# Tuning a nanobody against yeast acyl-CoA-binding protein

The target is acyl-CoA-binding protein 2 from Saccharomyces, a small helical carrier of fatty acyl-CoA esters.

Target sequence: MVSQLFEEKAKAVNELPTKPSTDELLELYGLYKQATVGDNDKEKPGIFNMKDRYKWEAWEDLKGKSQEDAEKEYIAYVDNLIAKYSS

Starting nanobody: QVQLQESGGGLVQAGGSLRLSCAASGSLSSLDAMGWYRQAPGKQRELVAAISSGGETEYANSVKGRFTISRDNAANTVYLQMNSLKPEDTAVYYCNVQKLLRGLGVASYWGQGTQVTVSS

Folding the sequences together gives this model.
């Protein structure tokens, strides 16, 4: 169960004035899934479903990280992105 | 910009073999996915085979065991070895390459198509 702070940060990052880079979006996605679900339990998407495949890999790379640690890292990462894109 | 040059198509008897190739040129540091689709008259275009930058492969069930996809990353070229060809493999074969763009966009580039005709 993720915290209210986590959910507030997820909402805040979607309202950034500048769209994050591909690597930043993938890191956000992976941490979000690891925090909310835990280890990746989905089949790898097809090769020409490339966007979904990269997202799947970003989540898969976090296998073994606890949901609590993923939540803390997500919150910290969003704070960094807000600072980066608010100036 | 990316340009694709396809080759290797033609007419072949059932049971025969063909090797398709598709060379990508232009400002390419890497392509994320490469592969082949085919379209027979009156049918929708269907995936035949795909290969990732890391070498993972995917095949349509109808071609498994008969077709082999490979790529040469240094040459930005993808190959389709087609063995044990059947009349139902008759179609125009289209090379497709994809590149991941900033912001998780996807650029997709298509070849002009090459005709493969398998006679019984």

The site combines a target loop bearing hydrophobic Ile47 and Phe48 with helical stretches around Thr22, Met50 and Tyr54. Numbering runs sequentially along each chain, without an antibody scheme. All structures and binding outcomes here are computed, not measured. Each mutant is compared with the template, the best design so far.

## 1. Ile51 to Met, Asn96 to Tyr

In this binder, Ile51 to Met in CDR2 with Asn96 to Tyr in CDR3 boosts predicted binding. Position 51 only grazes target Ile47 either way, while binder Glu58 gains packing there. Tyr96, like the asparagine, lies against target Phe48. An aromatic partner plausibly suits that ring, though neither substitution is tested alone. Both enter the template.

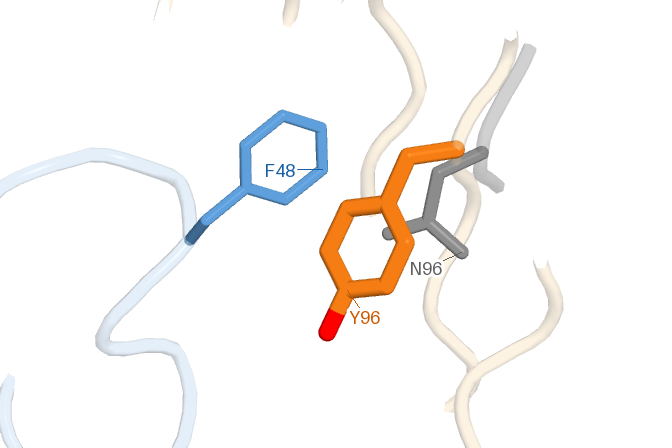
Asn96 to Tyr beside target Phe48, with the old side chain gray, the new one orange and the target blue. The close-ups each come from a single predicted structure, whose polar contacts are dashed; the text goes by what most predictions agree on, which may be fewer bonds.

## 2. Ser52 to Asn, Leu101 to Val

When Ser52 to Asn in CDR2 and Leu101 to Val in CDR3 are modeled, the complex is essentially unaffected. Binder positions 52 and 58 loosen against target Ile47, and position 101 loses its backbone hydrogen bond to target Thr22. These contacts appear to have some slack. The template stays.

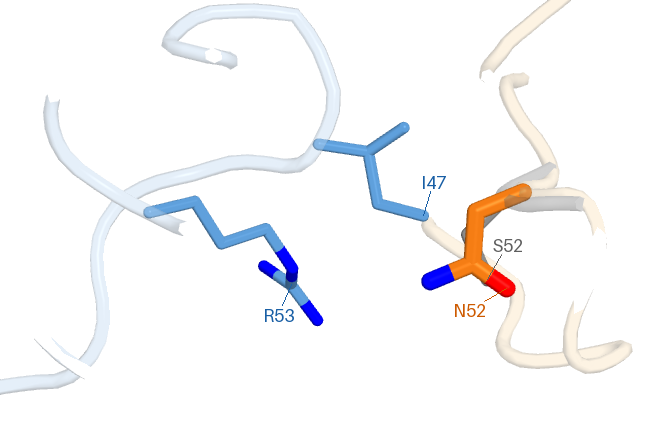
Ser52 to Asn beside target Ile47 and Arg53.

## 3. Leu104 to Pro

Leu104 to Pro in CDR3 reads as a loss for predicted binding. Leucine nestles against target Thr22, Leu25, Leu26 and Lys51, whereas proline offers only a backbone hydrogen bond to Lys51. Binder Asp32 and Gly103 also lose hydrogen bonds. Proline probably lacks the reach to cover this patch and may distort the loop. Leucine remains.

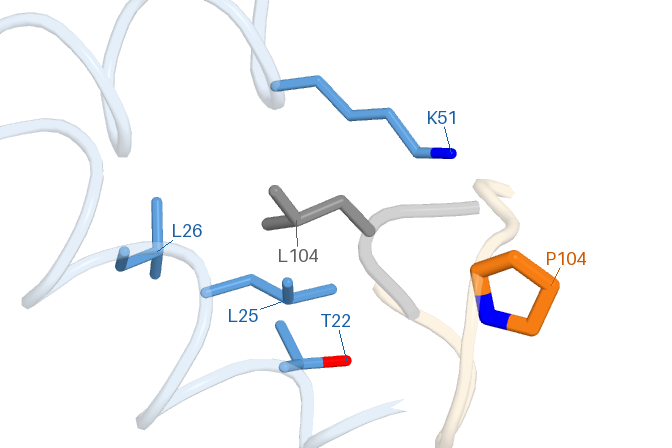
Leu104 to Pro beside target Thr22, Leu25, Leu26 and Lys51.

## 4. Leu31 to Arg

If you change Leu31 to Arg in CDR1, predicted binding goes up. Leucine has no steady partner, but arginine forms a salt bridge with target Asp23, rests against target Tyr54 and adds a backbone hydrogen bond to it. The long, positive side chain apparently outweighs binder Asp32's lost contacts with target Met50 and Tyr54. Arg31 joins the template.

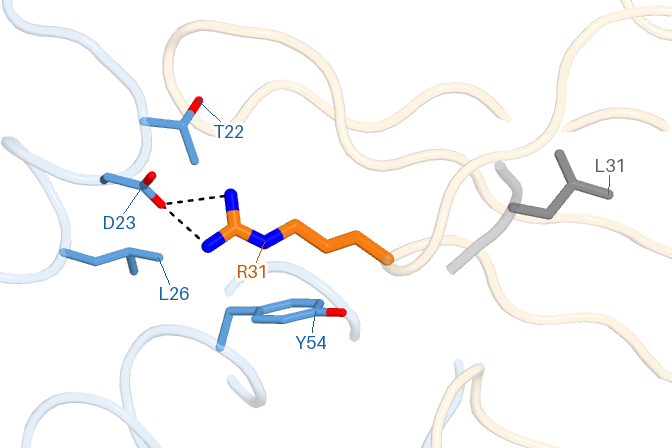
Leu31 to Arg near target Thr22, Asp23, Leu26 and Tyr54, with the old binder laid onto the new pose.

## 5. Tyr96 to Asn, Leu100 to Phe

The CDR3 mutant combining Tyr96 to Asn and Leu100 to Phe is predicted to lower affinity. Position 96 still meets target Phe48, and position 100 still meets target Thr22, Met50 and Tyr54, so the contacts do not explain the drop. Neither substitution is kept.

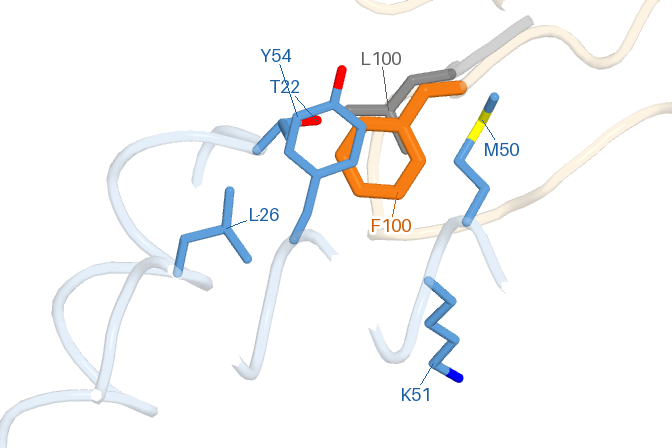
Leu100 to Phe among target Thr22, Leu26, Met50, Lys51 and Tyr54.

## 6. Ser52 to Thr, Gly103 to Ala

With Ser52 to Thr in CDR2 and Gly103 to Ala in CDR3, the predicted advantage goes to the mutant. Position 52 keeps its packing against target Ile47, and position 103 its backbone hydrogen bond to target Thr22. Binder Gln98 gains a hydrogen bond to the backbone of target Met50. Each substitution adds a methyl group that might steady its loop, but their effects cannot be separated. Both are carried forward.

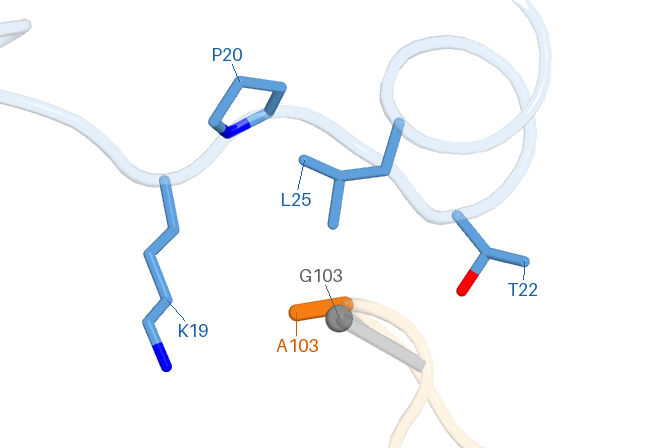
Gly103 to Ala beside target Lys19, Pro20, Thr22 and Leu25.

## 7. Gly35 to Arg, Leu104 to Asn

In this binder, Gly35 to Arg in CDR1 with Leu104 to Asn in CDR3 sharply reduces predicted binding. The mutant cannot be placed reliably, so its contacts are unknown. Arginine may crowd target Phe48, which glycine only brushes, and polar asparagine may poorly suit target Leu25 and Leu26. The template stands.

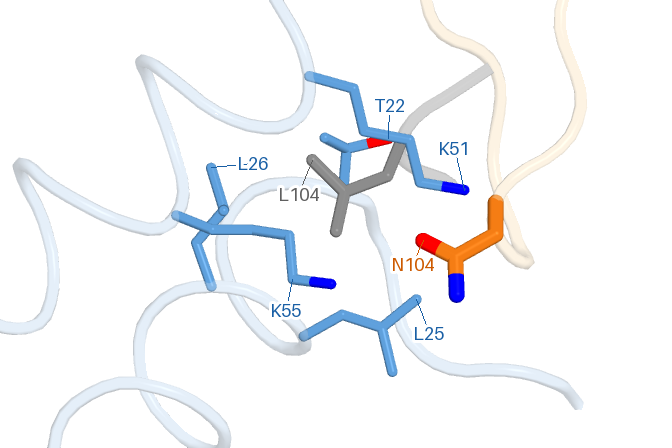
Leu104 to Asn with target Thr22, Leu25, Leu26, Lys51 and Lys55.

## 8. Thr52 to Tyr, Thr57 to Ser

When Thr52 to Tyr and Thr57 to Ser are modeled in CDR2, the complex is about as stable as before. Tyr52 keeps target Ile47 and reaches target Tyr54, while position 57 stays peripheral. Binder Val106 gains packing against target Met50, but binder Gln98 loses its hydrogen bond there. Gains and losses may cancel, and the template is unchanged.

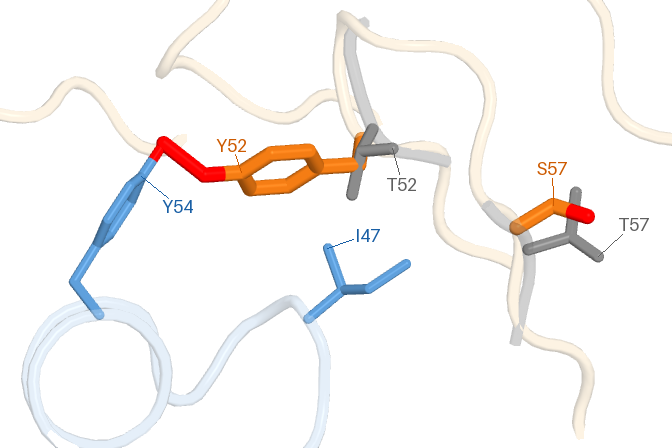
Thr52 to Tyr and Thr57 to Ser beside target Ile47 and Tyr54.

## 9. Tyr96 to Phe, Leu100 to Pro

Tyr96 to Phe with Leu100 to Pro, both in CDR3, amounts to a large loss for predicted binding. Position 96 retains target Phe48, and position 100 target Met50 and Tyr54, yet binder Arg31 lets go of target Asp23 and Tyr54. Proline's rigidity or the missing tyrosine hydroxyl may shift the neighboring loop. Both are dropped.

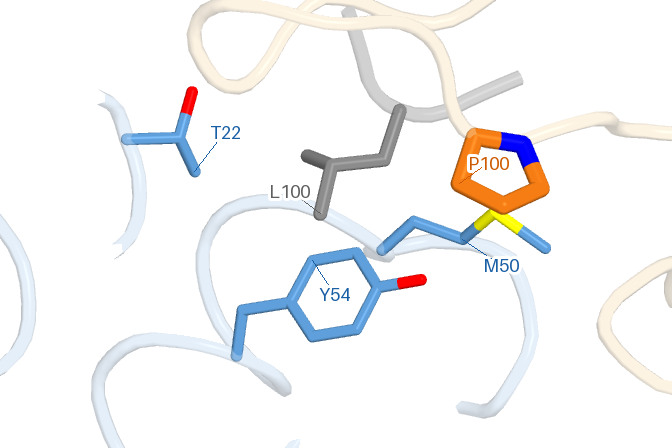
Leu100 to Pro beside target Thr22, Met50 and Tyr54.

## 10. Gly35 to Asn, Leu101 to Ser

If you change Gly35 to Asn in CDR1 and Leu101 to Ser in CDR3, predicted binding falls steeply. No trustworthy arrangement of the complex emerges. Mutant 2 tolerates losing Leu101's backbone hydrogen bond to target Thr22, so crowding near target Phe48 by Asn35 is a plausible, unproven cause. The template stays.

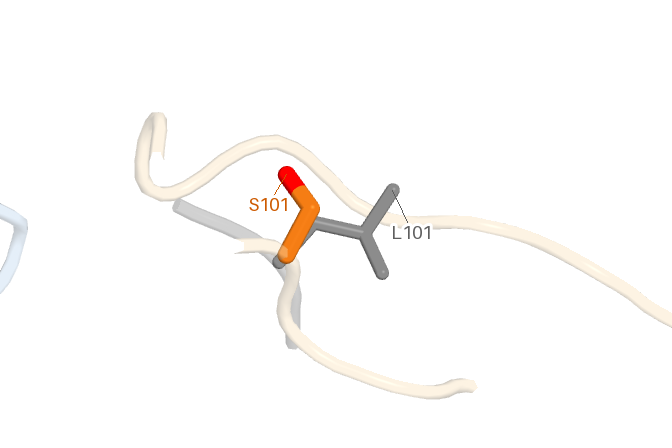
Leu101 to Ser, with the mutant laid onto the template's pose and no target residue close enough to draw.

## 11. Leu100 to Ile, Arg102 to Tyr

The CDR3 mutant pairing Leu100 to Ile with Arg102 to Tyr is predicted to preserve affinity. Isoleucine keeps target Met50 and Tyr54 and adds Thr22. Where arginine only skims Thr22, tyrosine lies along target Lys19, Pro20 and Ser21 and hydrogen-bonds to the Lys19 backbone. The extra contacts bring no evident benefit, and neither substitution is adopted.

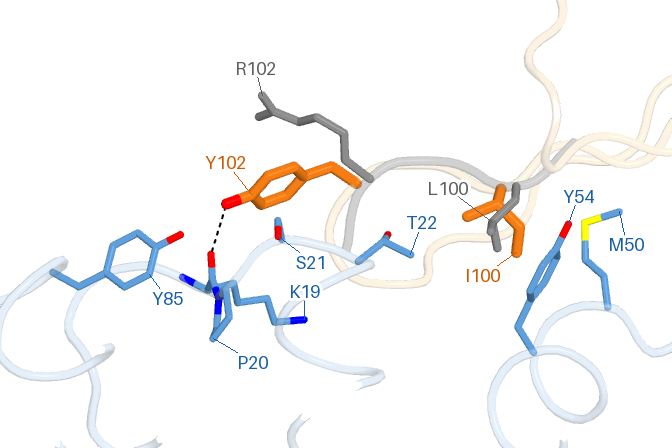
Leu100 to Ile and Arg102 to Tyr with target residues including Lys19, Pro20, Ser21, Thr22, Met50 and Tyr54.

## 12. Glu56 to Asp

Glu56 to Asp in CDR2 ties with the template in predicted binding. The shorter acid keeps the salt bridges to target Lys44 and Arg53 and no longer sits near the like charge of target Glu57. That repulsion therefore seems minor. Glu56 remains.

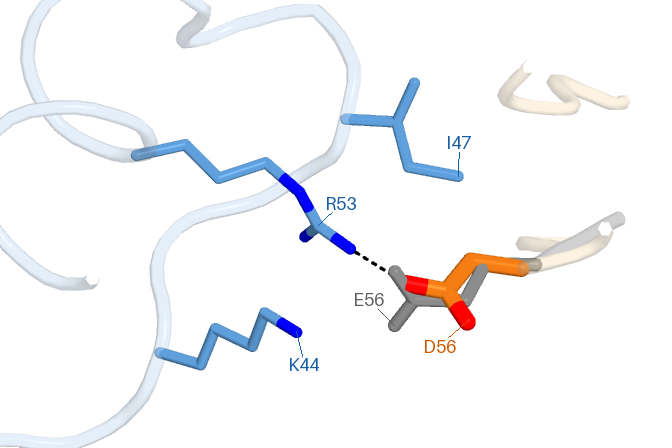
Glu56 to Asp beside target Lys44, Ile47 and Arg53.

## 13. Ala50 to Val, Gln98 to Ile

In this binder, Ala50 to Val in CDR2 with Gln98 to Ile in CDR3 greatly reduces predicted binding. Both positions, along with binder Ala33, lose their packing against target Phe48. Isoleucine's side chain also cannot replace glutamine's hydrogen bonds to the target backbone at Phe48 and Met50. Either branched side chain may disturb the fit around the ring. Neither is kept.

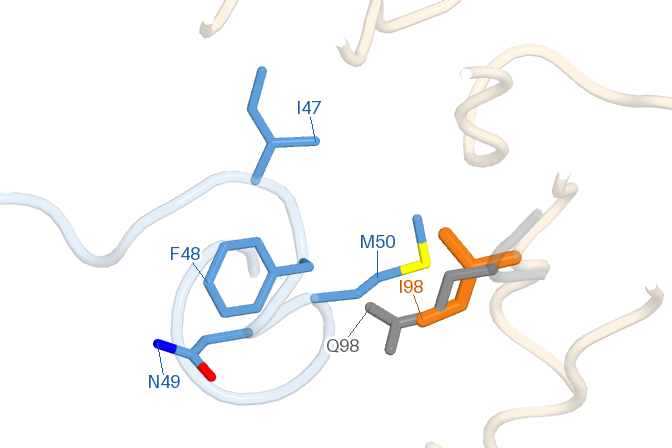
Gln98 to Ile beside target Ile47, Phe48, Asn49 and Met50.

## 14. Gly35 to Ile

When Gly35 to Ile in CDR1 is modeled, the complex is strongly destabilized. Isoleucine presses against target Phe48, which glycine hardly reaches, but binder Ala33 and Tyr96 lose that ring. Glycine apparently leaves room for Phe48, an inference that also fits the arginine and asparagine mutants. Gly35 stays.

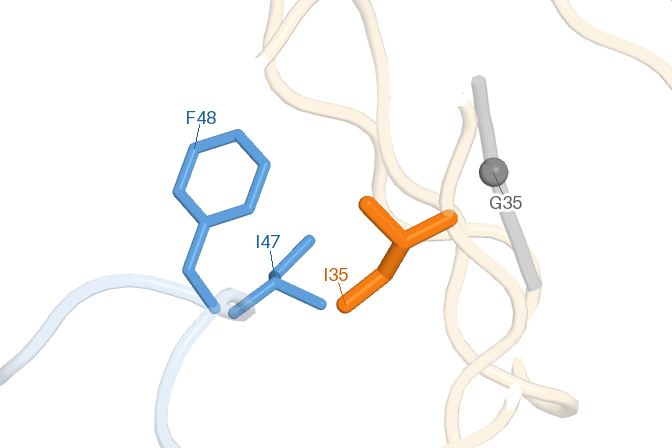
Gly35 to Ile beside target Ile47 and Phe48.

## 15. Arg31 to Glu, Val106 to Ile

Arg31 to Glu in CDR1 with Val106 to Ile in CDR3 counts as a loss for predicted binding. Glutamate gives up arginine's contacts with target Asp23 and Tyr54, as expected of an acid that cannot pair with aspartate. Ile106 keeps target Lys51 and adds Met50, which binder Leu100 loses. The charge reversal is the likelier cause, though it is not isolated. The template stands.

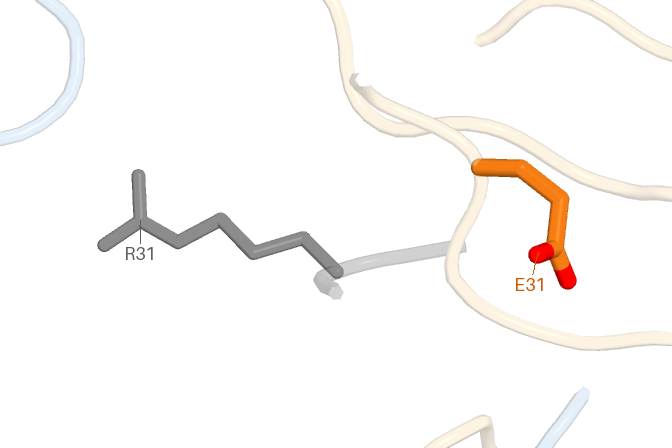
Arg31 to Glu, with the old binder laid onto the new pose and no target residue close enough to draw.

## 16. Thr57 to Asn

If you change Thr57 to Asn in CDR2, predicted binding stays put. Both side chains merely brush target Ile47, as serine does in mutant 8, suggesting an edge position that accepts small polar residues. Thr57 is retained.

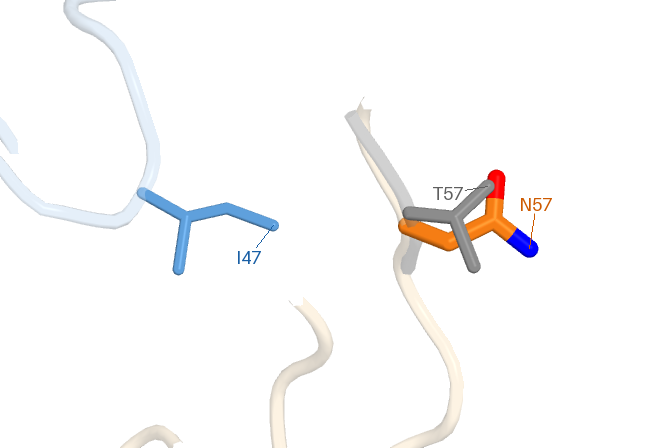
Thr57 to Asn beside target Ile47.

## 17. Arg31 to Phe, Tyr96 to Asn

The mutant with Arg31 to Phe in CDR1 and Tyr96 to Asn in CDR3 is predicted to lower affinity severely. Phenylalanine holds neither target Asp23 nor Tyr54, although binder Asp32 regains its earlier contacts. Asn96 still touches target Phe48, but binder Gln98 loses its hydrogen bonds to the target backbone. Both regions may contribute to the drop, and neither substitution is kept.

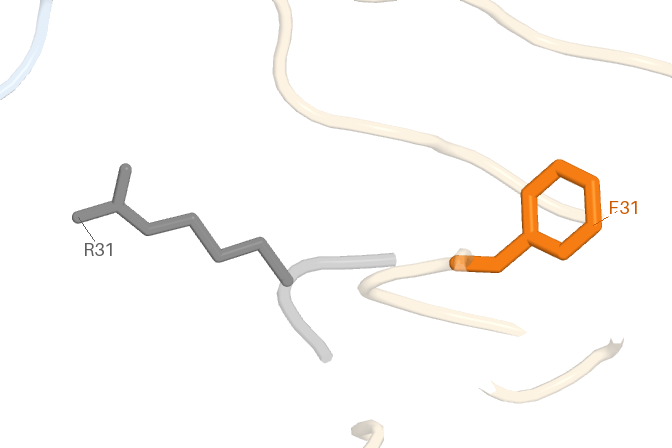
Arg31 to Phe, with the old binder laid onto the new pose and no target residue close enough to draw.

## The resulting design

The best design is mutant 6, carrying Leu31 to Arg, Ile51 to Met, Ser52 to Thr, Asn96 to Tyr and Gly103 to Ala. Its interface is confidently modeled, and its predicted binding is far better than the starting nanobody's.

Final sequence: QVQLQESGGGLVQAGGSLRLSCAASGSLSSRDAMGWYRQAPGKQRELVAAMTSGGETEYANSVKGRFTISRDNAANTVYLQMNSLKPEDTAVYYCYVQKLLRALGVASYWGQGTQVTVSS

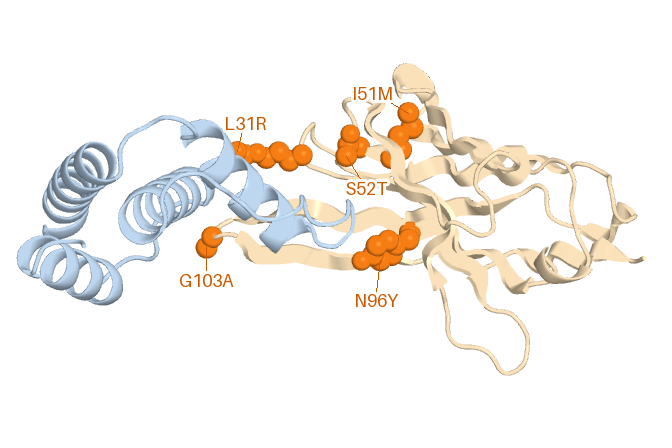
The final complex, with the target pale blue, the binder pale orange and side chains that differ from the start as orange spheres.

## What this target wants

The predictions favor a roomy, largely hydrophobic cradle for target Phe48. Binder Ala33, Ala50, Tyr96 and framework residues Tyr37 and Leu47 line it, Gly35 appears to leave space, and Gln98 supplies an amide for the target backbone.

On the helices, they favor positive Arg31 facing target Asp23 and Tyr54, hydrophobic Leu104 against target Leu25 and Leu26, and leucine or isoleucine at position 100 over target Met50 and Tyr54. Either acid at binder position 56 serves target Lys44 and Arg53, while positions 52 and 57 tolerate variety.

They argue against adding a side chain at position 35, removing the positive charge at 31 and putting proline at 104. On the weaker evidence of paired substitutions, they also disfavor proline at 100, asparagine at 96 and beta-branched residues at 50 and 98.